Biochemist: Which surface of the target, an archaeal VOC domain-containing protein, does this nanobody cover?

The target sequence is MKHYNIEHIGIIVKEPVAMGHWYKKVMGFNIRFEAQDEEKAVAFVTDSSEKVMLEFGKVPDVSPLSRQTDHHLQFHIAVESNDPENDVEHFVSNGARFIEKCPLSRPGDYLIVLEDPWGNCIQLVKEKAKY

The starting nanobody is EVQLQASGGGLVQAGGSLRLSCAASRSDISLFEQGWYRQAPGKQRELVASITSDGTTNYPDSVKGRFAISRDNAENTVYLQMNSLKPEDTAVYYCNTRVNPYFDFWGQGTQVTVSS

Co-folded model of the target and the binder:
């Protein structure tokens, strides 16, 4: 039986390079590759562990996900935080929007739901369950 | 601002050699396939050399044995060594990073002119 590893996760966004720099500035992600021309753009970023790669892309004729009729839970990026409530001001001062705070089943565990400047959902997760 | 910068072109007599270089700034080109292409006036752009992320090279028959692509990851630079040049090699040469079929990106070209 063959085993597969996630190589990267790609999403289409309006401004891939600007988004990559925002993720670097706000969450400390590493930009591994970026390029753009008049019609297309891409940014490849990793989290600080360098084990998870995201591709932000823009190509002709492919629209970003619409948020007008869709729930933010349909797609989101969850990152670990030791203190999500304390991190909200940092994210909002950099252009994110606070959506809600959600308690989790274990007392003291919770997440904060945010929206980045391009409308993508980011969750800040405080949870003792380990991976 | 400039993603890929090709240089090293010029005028050379038939039978001579040139070495082109393509440097990338702010991006790790070792992640993806790098290629050299050329375009003569009135012709379509054509591949002349490629190197994959794992170092596998490929050449069309028209340049095989005469051209060699290489990569220096420490300098983040790709090279094209062109030997035994012919007048029909006259073209603008472009370097390219091919992320996938939907995302390929081009550097500015450098002119190579081979006189008879």
């Amino acid at each position: 039986m063959k085993h597969y590893n996630i190589e990267h996760i790609g999403i289409i966004v309006k401004e891939p390079v600007a988004m990559g720099h925002w993720y670097k500035k706000v969450m400390g992600f590493n930009i591994r590759f970026e390029a753009q021309d008049e019609e297309k753009a891409v940014a490849f970023v990793t989290d600080s562990s360098e084990k998870v790669m995201l591709e932000f892309g823009k190509v002709p004729d492919v629209s970003p996900l619409s948020r007008q009729t869709d729930h933010h839970l349909q797609f989101h990026i969850a990152v670990e935080s030791n203190d999500p409530e304390n991190d909200v001001e940092h994210f909002v001062s950099n252009g994110a929007r606070f959506i809600e705070k959600c308690p989790l089943s274990r007392p003291g565990d919770y997440l904060i739901v945010l929206e980045d400047p391009w409308g993508n959902c980011i969750q800040l997760v405080k949870e003792k369950a380990k991976y | 601002e400039v993603q890929l910068q090709a240089s090293g072109g010029g005028l050379v007599q038939a039978g001579g050699s040139l070495r082109l270089s393509c440097a990338a700034s702010r991006s790790d080109i070792s992640l993806f396939e790098q290629g050299w292409y050329r375009q003569a006036p009135g012709k379509q752009r054509e591949l002349v050399a490629s190197i994959t992320s794992d170092g596998t090279t490929n050449y069309p028959d028209s340049v095989k044995g005469r051209f060699a692509i290489s990569r220096d990851n420490a300098e983040n630079t790709v090279y094209l060594q062109m030997n035994s040049l012919k007048p029909e090699d006259t073209a603008v040469y472009y370097c390219n990073t091919r992320v996938n079929p939907y995302f390929d990106f081009w550097g500015q070209g450098t002119q190579v002119t081979v006189s008879s």

Structural biologist: It covers a set of strands and their adjoining loops. Target Phe33, Val42, Phe44 and Val59 offer nonpolar surface, with charged Arg32, Lys40 and Glu55 nearby. The nanobody approaches through its CDR1 and CDR3 loops, and numbering runs sequentially along each chain. All structures and binding effects here are computed predictions, not measurements.

Biochemist: What does leucine 31 to arginine do in CDR1?

Structural biologist: Predicted binding is reduced. Leu31 rests against target Arg32, whereas arginine finds no stable partner, perhaps because like charges repel. Binder Asp28 also loses its salt bridge and backbone hydrogen bond to Arg32. A new salt bridge from binder Asp104 to target Lys40 does not compensate.

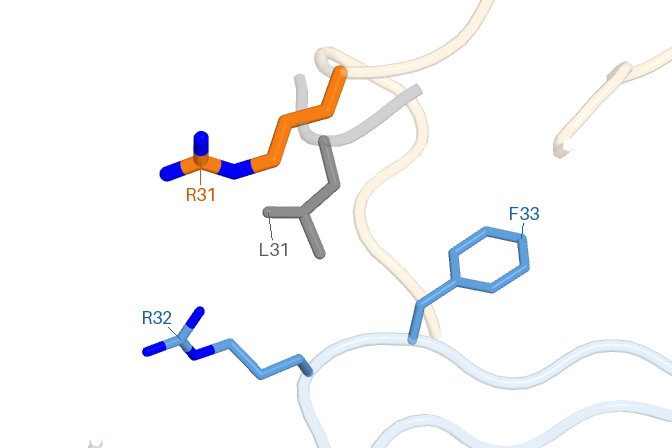
Leucine 31 to arginine near target Arg32 and Phe33, with the old side chain gray, the new one orange and target residues blue. Here and below, any dashes link polar atoms that lie close in one sampled model; the text goes by what most predictions agree on, which may be fewer bonds.

Biochemist: How about serine 27 to arginine in CDR1, with asparagine 100 to tyrosine and phenylalanine 103 to tyrosine in CDR3?

Structural biologist: This mutant has weaker predicted binding. Arg27 preserves serine's contacts with target Phe33 and the Glu34 backbone, while Tyr100 loses asparagine's faint touch on target Glu55. Tyr103 hydrogen-bonds to Glu55 and stays against target Ala41, Val42, Gly57 and Val59, but leaves Lys58. No single mutation can be blamed.

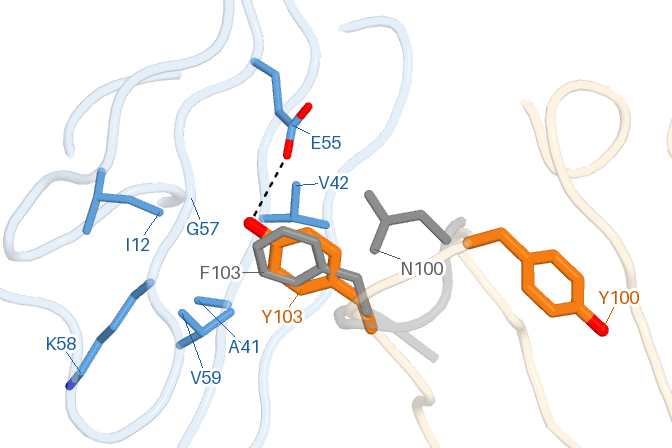
Tyrosines at 103 and 100, with target Val42, Glu55 and Val59.

Biochemist: And phenylalanine 32 to tyrosine in CDR1, asparagine 100 to glutamine and tyrosine 102 to methionine in CDR3?

Structural biologist: Predicted binding is far weaker, and the mutant cannot be placed reliably. Binder Phe32 normally lies against target Phe33 and Phe44, where a hydroxyl may be unwelcome. The other two positions only graze the target, but their effects cannot be separated out.

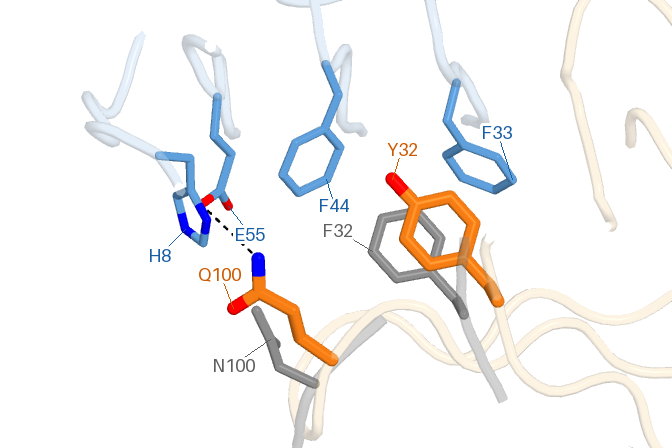
Tyrosine at 32 and glutamine at 100, with target Phe33, Phe44 and Glu55.

Biochemist: What about serine 27 to tyrosine and aspartate 28 to glutamate in CDR1, plus phenylalanine 105 to histidine in CDR3?

Structural biologist: They reduce predicted binding, and the nanobody shifts. Tyr27 loses the hydrogen bond to target Glu34, and Glu28 keeps the salt bridge to target Arg32 without the backbone bond. Phe105 covers target Ala35, Gln36, Lys40 and Val42; the smaller, more polar histidine leaves that patch for Phe33.

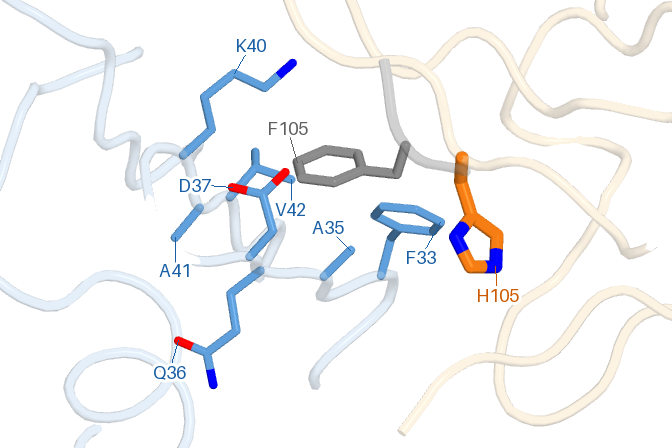
Phenylalanine 105 to histidine, with target Phe33, Ala35, Gln36 and Val42.

Biochemist: Suppose we combine phenylalanine 32 to tyrosine, phenylalanine 103 to tryptophan and aspartate 104 to glutamate.

Structural biologist: Predicted binding comes out weaker. The larger Trp103 reaches target Phe44 and hydrogen-bonds to Glu55, and Glu104 retains the backbone-mediated bond to target Lys40. However, Tyr32 loses target Phe44, and binder Asp28 and Leu31 let go of target Arg32. Gains in CDR3 may come at CDR1's expense.

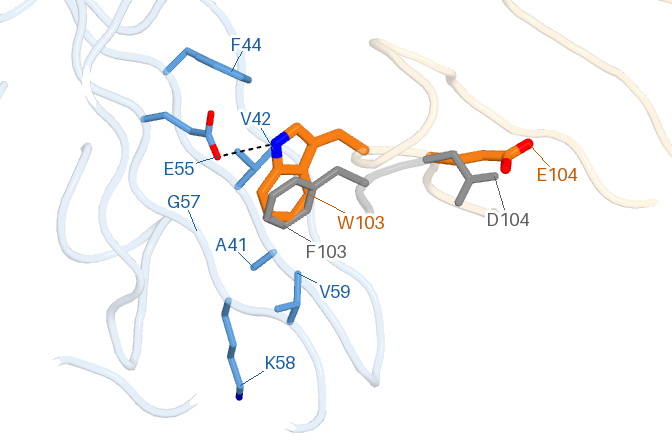
Tryptophan at 103 and glutamate at 104, with target Val42, Phe44 and Glu55.

Biochemist: What follows from serine 27 to proline, leucine 31 to glycine and phenylalanine 105 to tyrosine?

Structural biologist: Predicted binding is greatly reduced, with no dependable model of the complex. Proline lacks serine's hydrogen-bond donors, glycine removes the side chain lying on target Arg32, and tyrosine adds a hydroxyl near target Ala35 and Val42. Any of these could contribute.

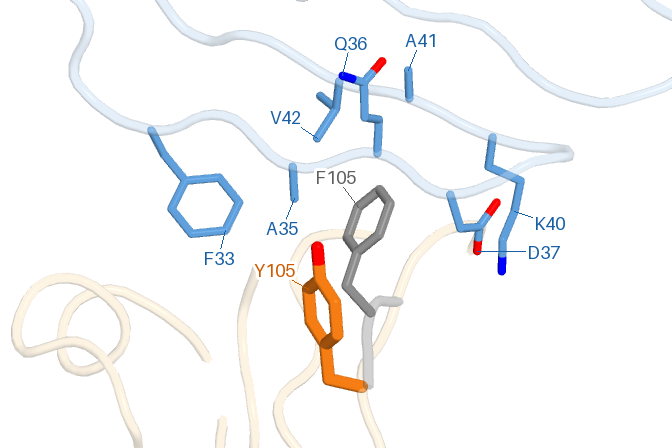
Phenylalanine 105 to tyrosine, with target Ala35, Gln36, Lys40 and Val42.

Biochemist: And aspartate 28 to arginine alone?

Structural biologist: That weakens predicted binding. The salt bridge and backbone bond to target Arg32 disappear, leaving only a light touch on target Phe33, and binder Leu31 loses Arg32 too. A positive charge probably sits badly beside that arginine.

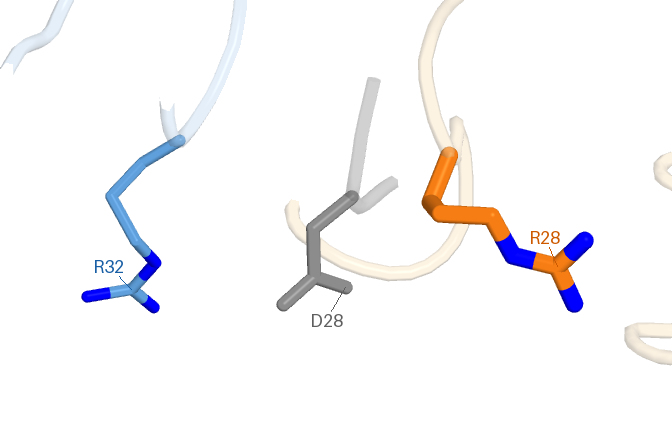
Aspartate 28 to arginine beside target Arg32.

Biochemist: What does valine 99 to proline do in CDR3?

Structural biologist: Predicted binding is improved, so this becomes the working design. Proline rests on target Phe33 and Phe44 just as valine does, while neighboring binder Asn100 gains a hydrogen bond to target Glu55. Proline's ring restricts the backbone and may hold the loop in a suitable shape.

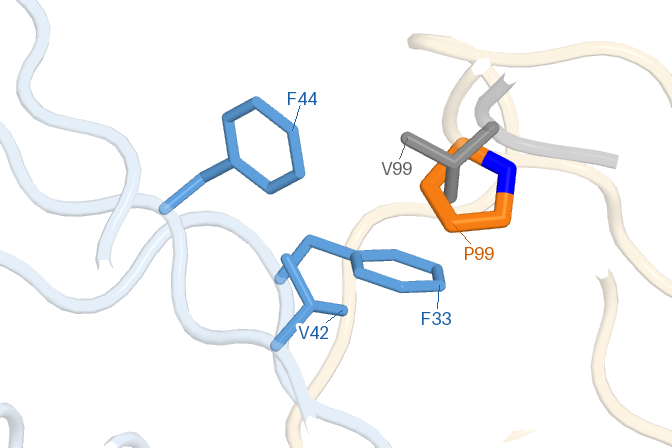
Valine 99 to proline, with target Phe33, Val42 and Phe44.

Biochemist: How do phenylalanine 32 to methionine, phenylalanine 103 to lysine and phenylalanine 105 to glutamate fare?

Structural biologist: Predicted binding is much weaker, and no trustworthy arrangement emerges. In the working design, these rings cover target Phe33, Phe44, Val42 and Val59. Putting charges at 103 and 105 plausibly costs the most, since burying a charge means stripping away its water.

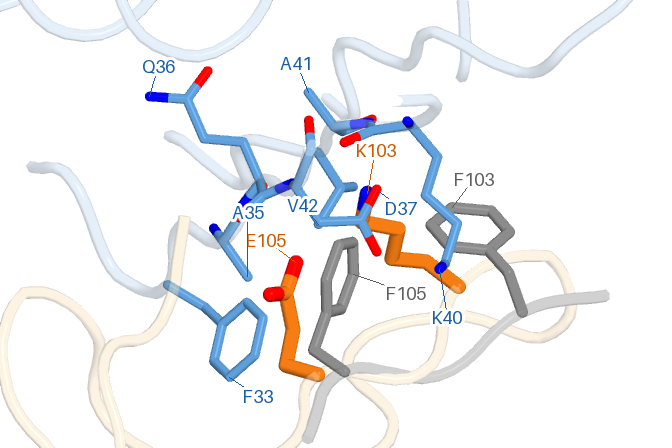
Glutamate at 105 and lysine at 103, overlaid on the working design's pose near target Ala35, Lys40 and Val42.

Biochemist: What about phenylalanine 32 to valine and phenylalanine 103 to leucine, with aspartate 54 to glycine in CDR2?

Structural biologist: Together they give stronger predicted binding, and all three enter the working design. Val32 still meets target Phe33 and Phe44, and Leu103 still meets target Lys40, Val42 and Val59. Position 54 has no lasting contact either way. Smaller nonpolar side chains may let the loops settle, as binder Phe105 now also reaches target Asp37, but the credit belongs to the set.

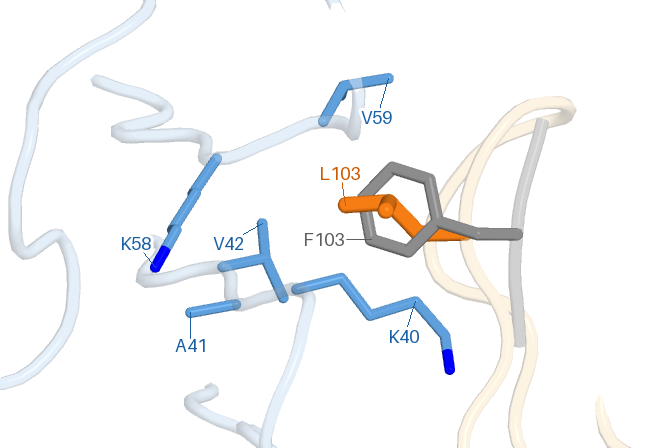
Phenylalanine 103 to leucine, with target Lys40, Val42 and Val59.

Biochemist: And arginine 26 to lysine in CDR1, with tyrosine 102 to glutamine and phenylalanine 105 to glycine?

Structural biologist: Here predicted binding is sharply reduced, and the nanobody's placement is uncertain. In the working design, Arg26 forms a salt bridge with target Glu34 and Tyr102 leans on target Val59. Lysine keeps the charge, but glutamine removes a ring and glycine strips away Phe105's whole broad contact surface, the likeliest cost.

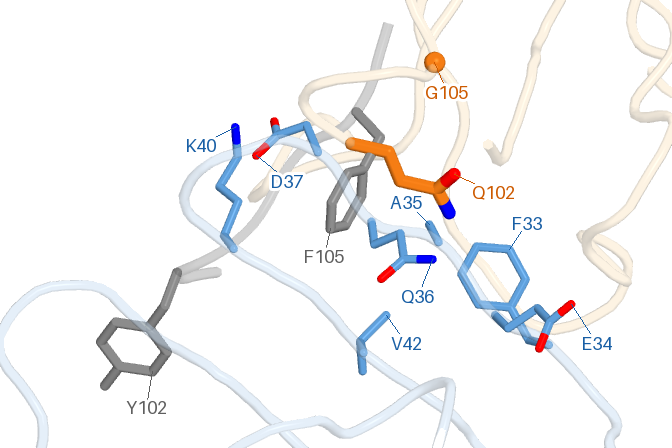
Glycine at 105 and glutamine at 102, overlaid on the working design's pose near target Ala35, Gln36 and Val42.

Biochemist: What happens with valine 32 to isoleucine, asparagine 100 to valine and leucine 103 to glutamine?

Structural biologist: Predicted binding is far weaker. Ile32 keeps valine's partners, but Val100 cannot make asparagine's hydrogen bond to target Glu55. Gln103 retains target Lys40 while losing Val42 and Val59, and binder Pro99 comes off target Phe44. Polar and nonpolar groups both seem to end up mismatched.

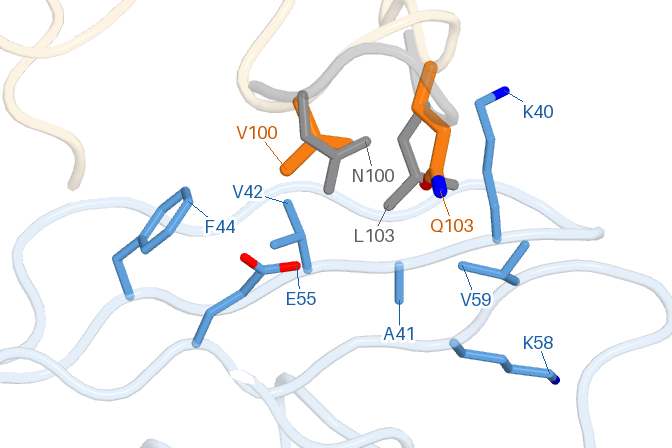
Glutamine at 103 and valine at 100, with target Val42, Glu55 and Val59.

Biochemist: Within CDR1, how about aspartate 28 to glutamate, leucine 31 to tyrosine and valine 32 to isoleucine?

Structural biologist: The combination reduces predicted binding. Glu28 maintains the bonds to target Arg32, but Tyr31 gives up leucine's contacts with target Arg32 and Met53, and Ile32 loses target Phe44. Binder Val2 also leaves target Ala35. The loop may not accommodate so much extra bulk.

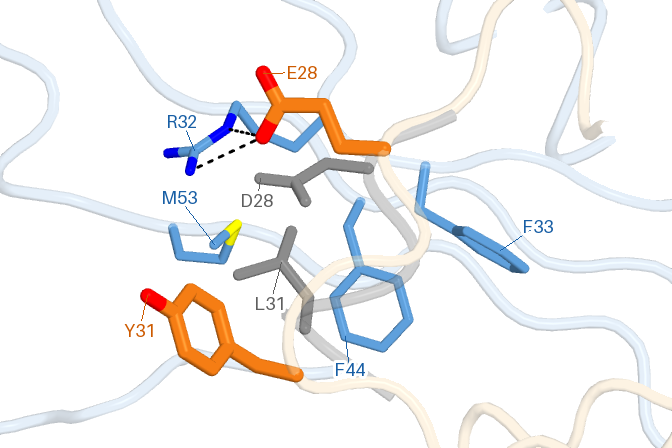
Glutamate at 28 and tyrosine at 31, with target Arg32 and Met53.

Biochemist: And leucine 103 to isoleucine?

Structural biologist: Predicted binding is essentially unchanged, and the working design keeps leucine. Isoleucine holds target Lys40 and Val59 but misses Val42, and binder Val2 loses target Ala35. Similar size and hydrophobicity apparently suffice despite the different branching.

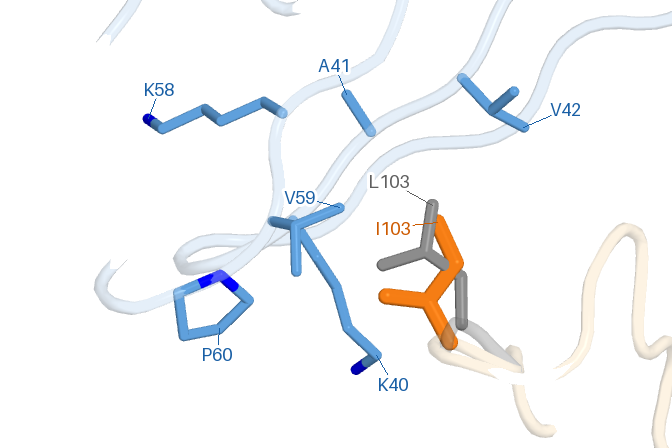
Leucine 103 to isoleucine, with target Lys40, Val42 and Val59.

Biochemist: What of aspartate 28 to asparagine and glutamine 34 to methionine in CDR1, with arginine 98 to lysine in CDR3?

Structural biologist: These improve predicted binding and join the working design. Asn28 only brushes target Arg32 and Phe33, so that salt bridge is dispensable here. Binder positions 34 and 98 make no persistent contact before or after. Instead, framework Glu1 gains contact with target Ala35 and a hydrogen bond to Gln36, and binder Val2 meets target Phe33. The contacts do not reveal which mutation is responsible.

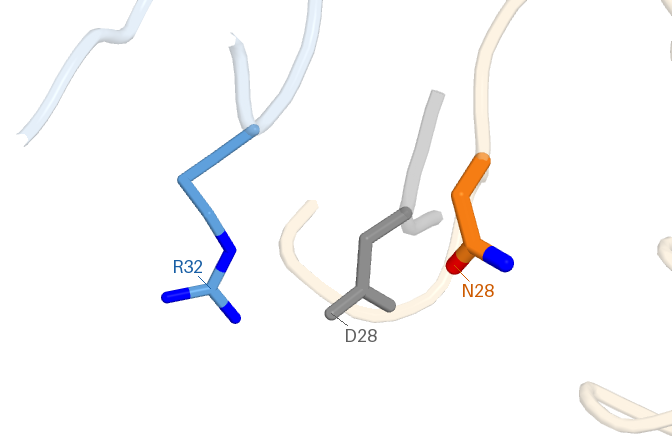
Aspartate 28 to asparagine beside target Arg32.

Biochemist: What does phenylalanine 105 to tyrosine do by itself?

Structural biologist: It makes predicted binding much weaker. Tyrosine stays on target Ala35, Gln36 and Lys40 but loses Asp37, Ala41 and Val42. The added hydroxyl is the only difference, suggesting a snug site with little tolerance for a longer, polar tip.

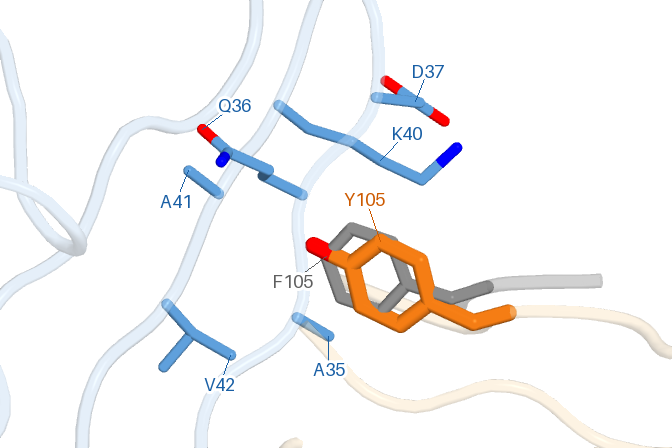
Phenylalanine 105 to tyrosine, with target Asp37, Ala41 and Val42.

Biochemist: And leucine 103 to phenylalanine?

Structural biologist: Predicted binding is greatly reduced. The ring keeps target Val42 and Val59 and trades Lys40 for Ala41 and Gly57, while binder Glu1 loses its hold on target Glu34, Ala35 and Gln36. The extra bulk may change how the whole nanobody sits. In this background, leucine clearly outperforms the original residue.

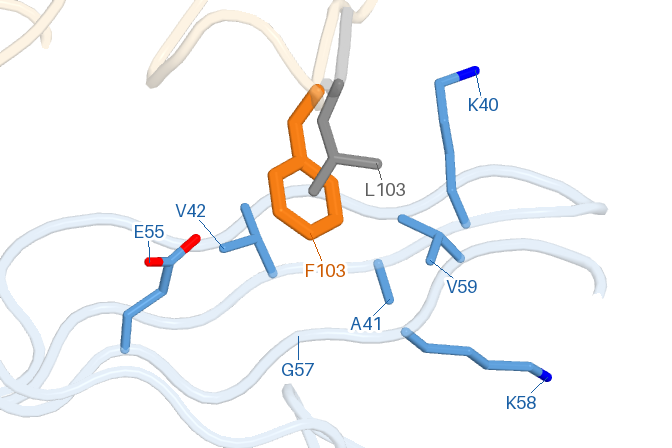
Leucine 103 to phenylalanine, with target Lys40, Ala41, Val42 and Gly57.

Biochemist: Which design is best overall?

Structural biologist: The working design, carrying Asn28, Val32, Met34, Gly54, Lys98, Pro99 and Leu103. Its predicted binding is far stronger than the start's, and its interface is modelled with confidence.

Its sequence is EVQLQASGGGLVQAGGSLRLSCAASRSNISLVEMGWYRQAPGKQRELVASITSGGTTNYPDSVKGRFAISRDNAENTVYLQMNSLKPEDTAVYYCNTKPNPYLDFWGQGTQVTVSS

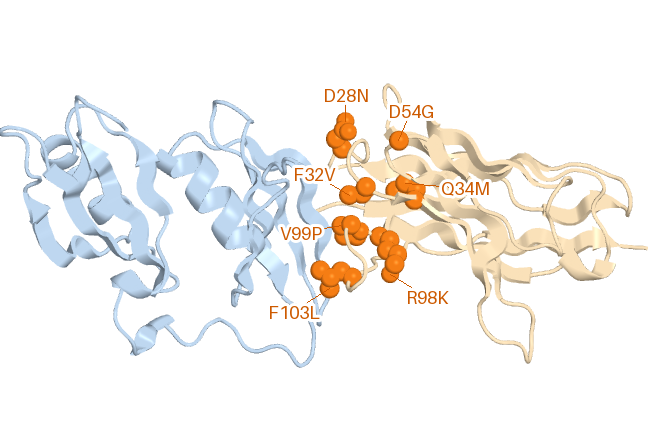
The final complex, with the target pale blue, the binder pale orange and side chains that differ from the start as orange spheres.

Biochemist: So what does this target want from a binder?

Structural biologist: The predictions favor closely fitted nonpolar side chains over target Phe33, Val42, Phe44 and Val59. On the binder, that means phenylalanine at 105, leucine or isoleucine at 103, and proline at 99. Leu31 and Val32 complete the packing, though valine's support comes only from a combined mutant.

Around that core, the favored design has hydrogen bonds from binder Asn100 to target Glu55, Ser27 to the Glu34 backbone, and the Asp104 backbone to Lys40. Binder Glu1 and Val2 lie along the target strand from Phe33 to Gln36.

The predictions argue against arginine at binder 28 or 31, tyrosine at 105, and phenylalanine at 103 once the other gains are in place. Combined mutants also caution against charged or polar residues at 103 and 105. Close fit appears to count for more than extra bulk or any one salt bridge.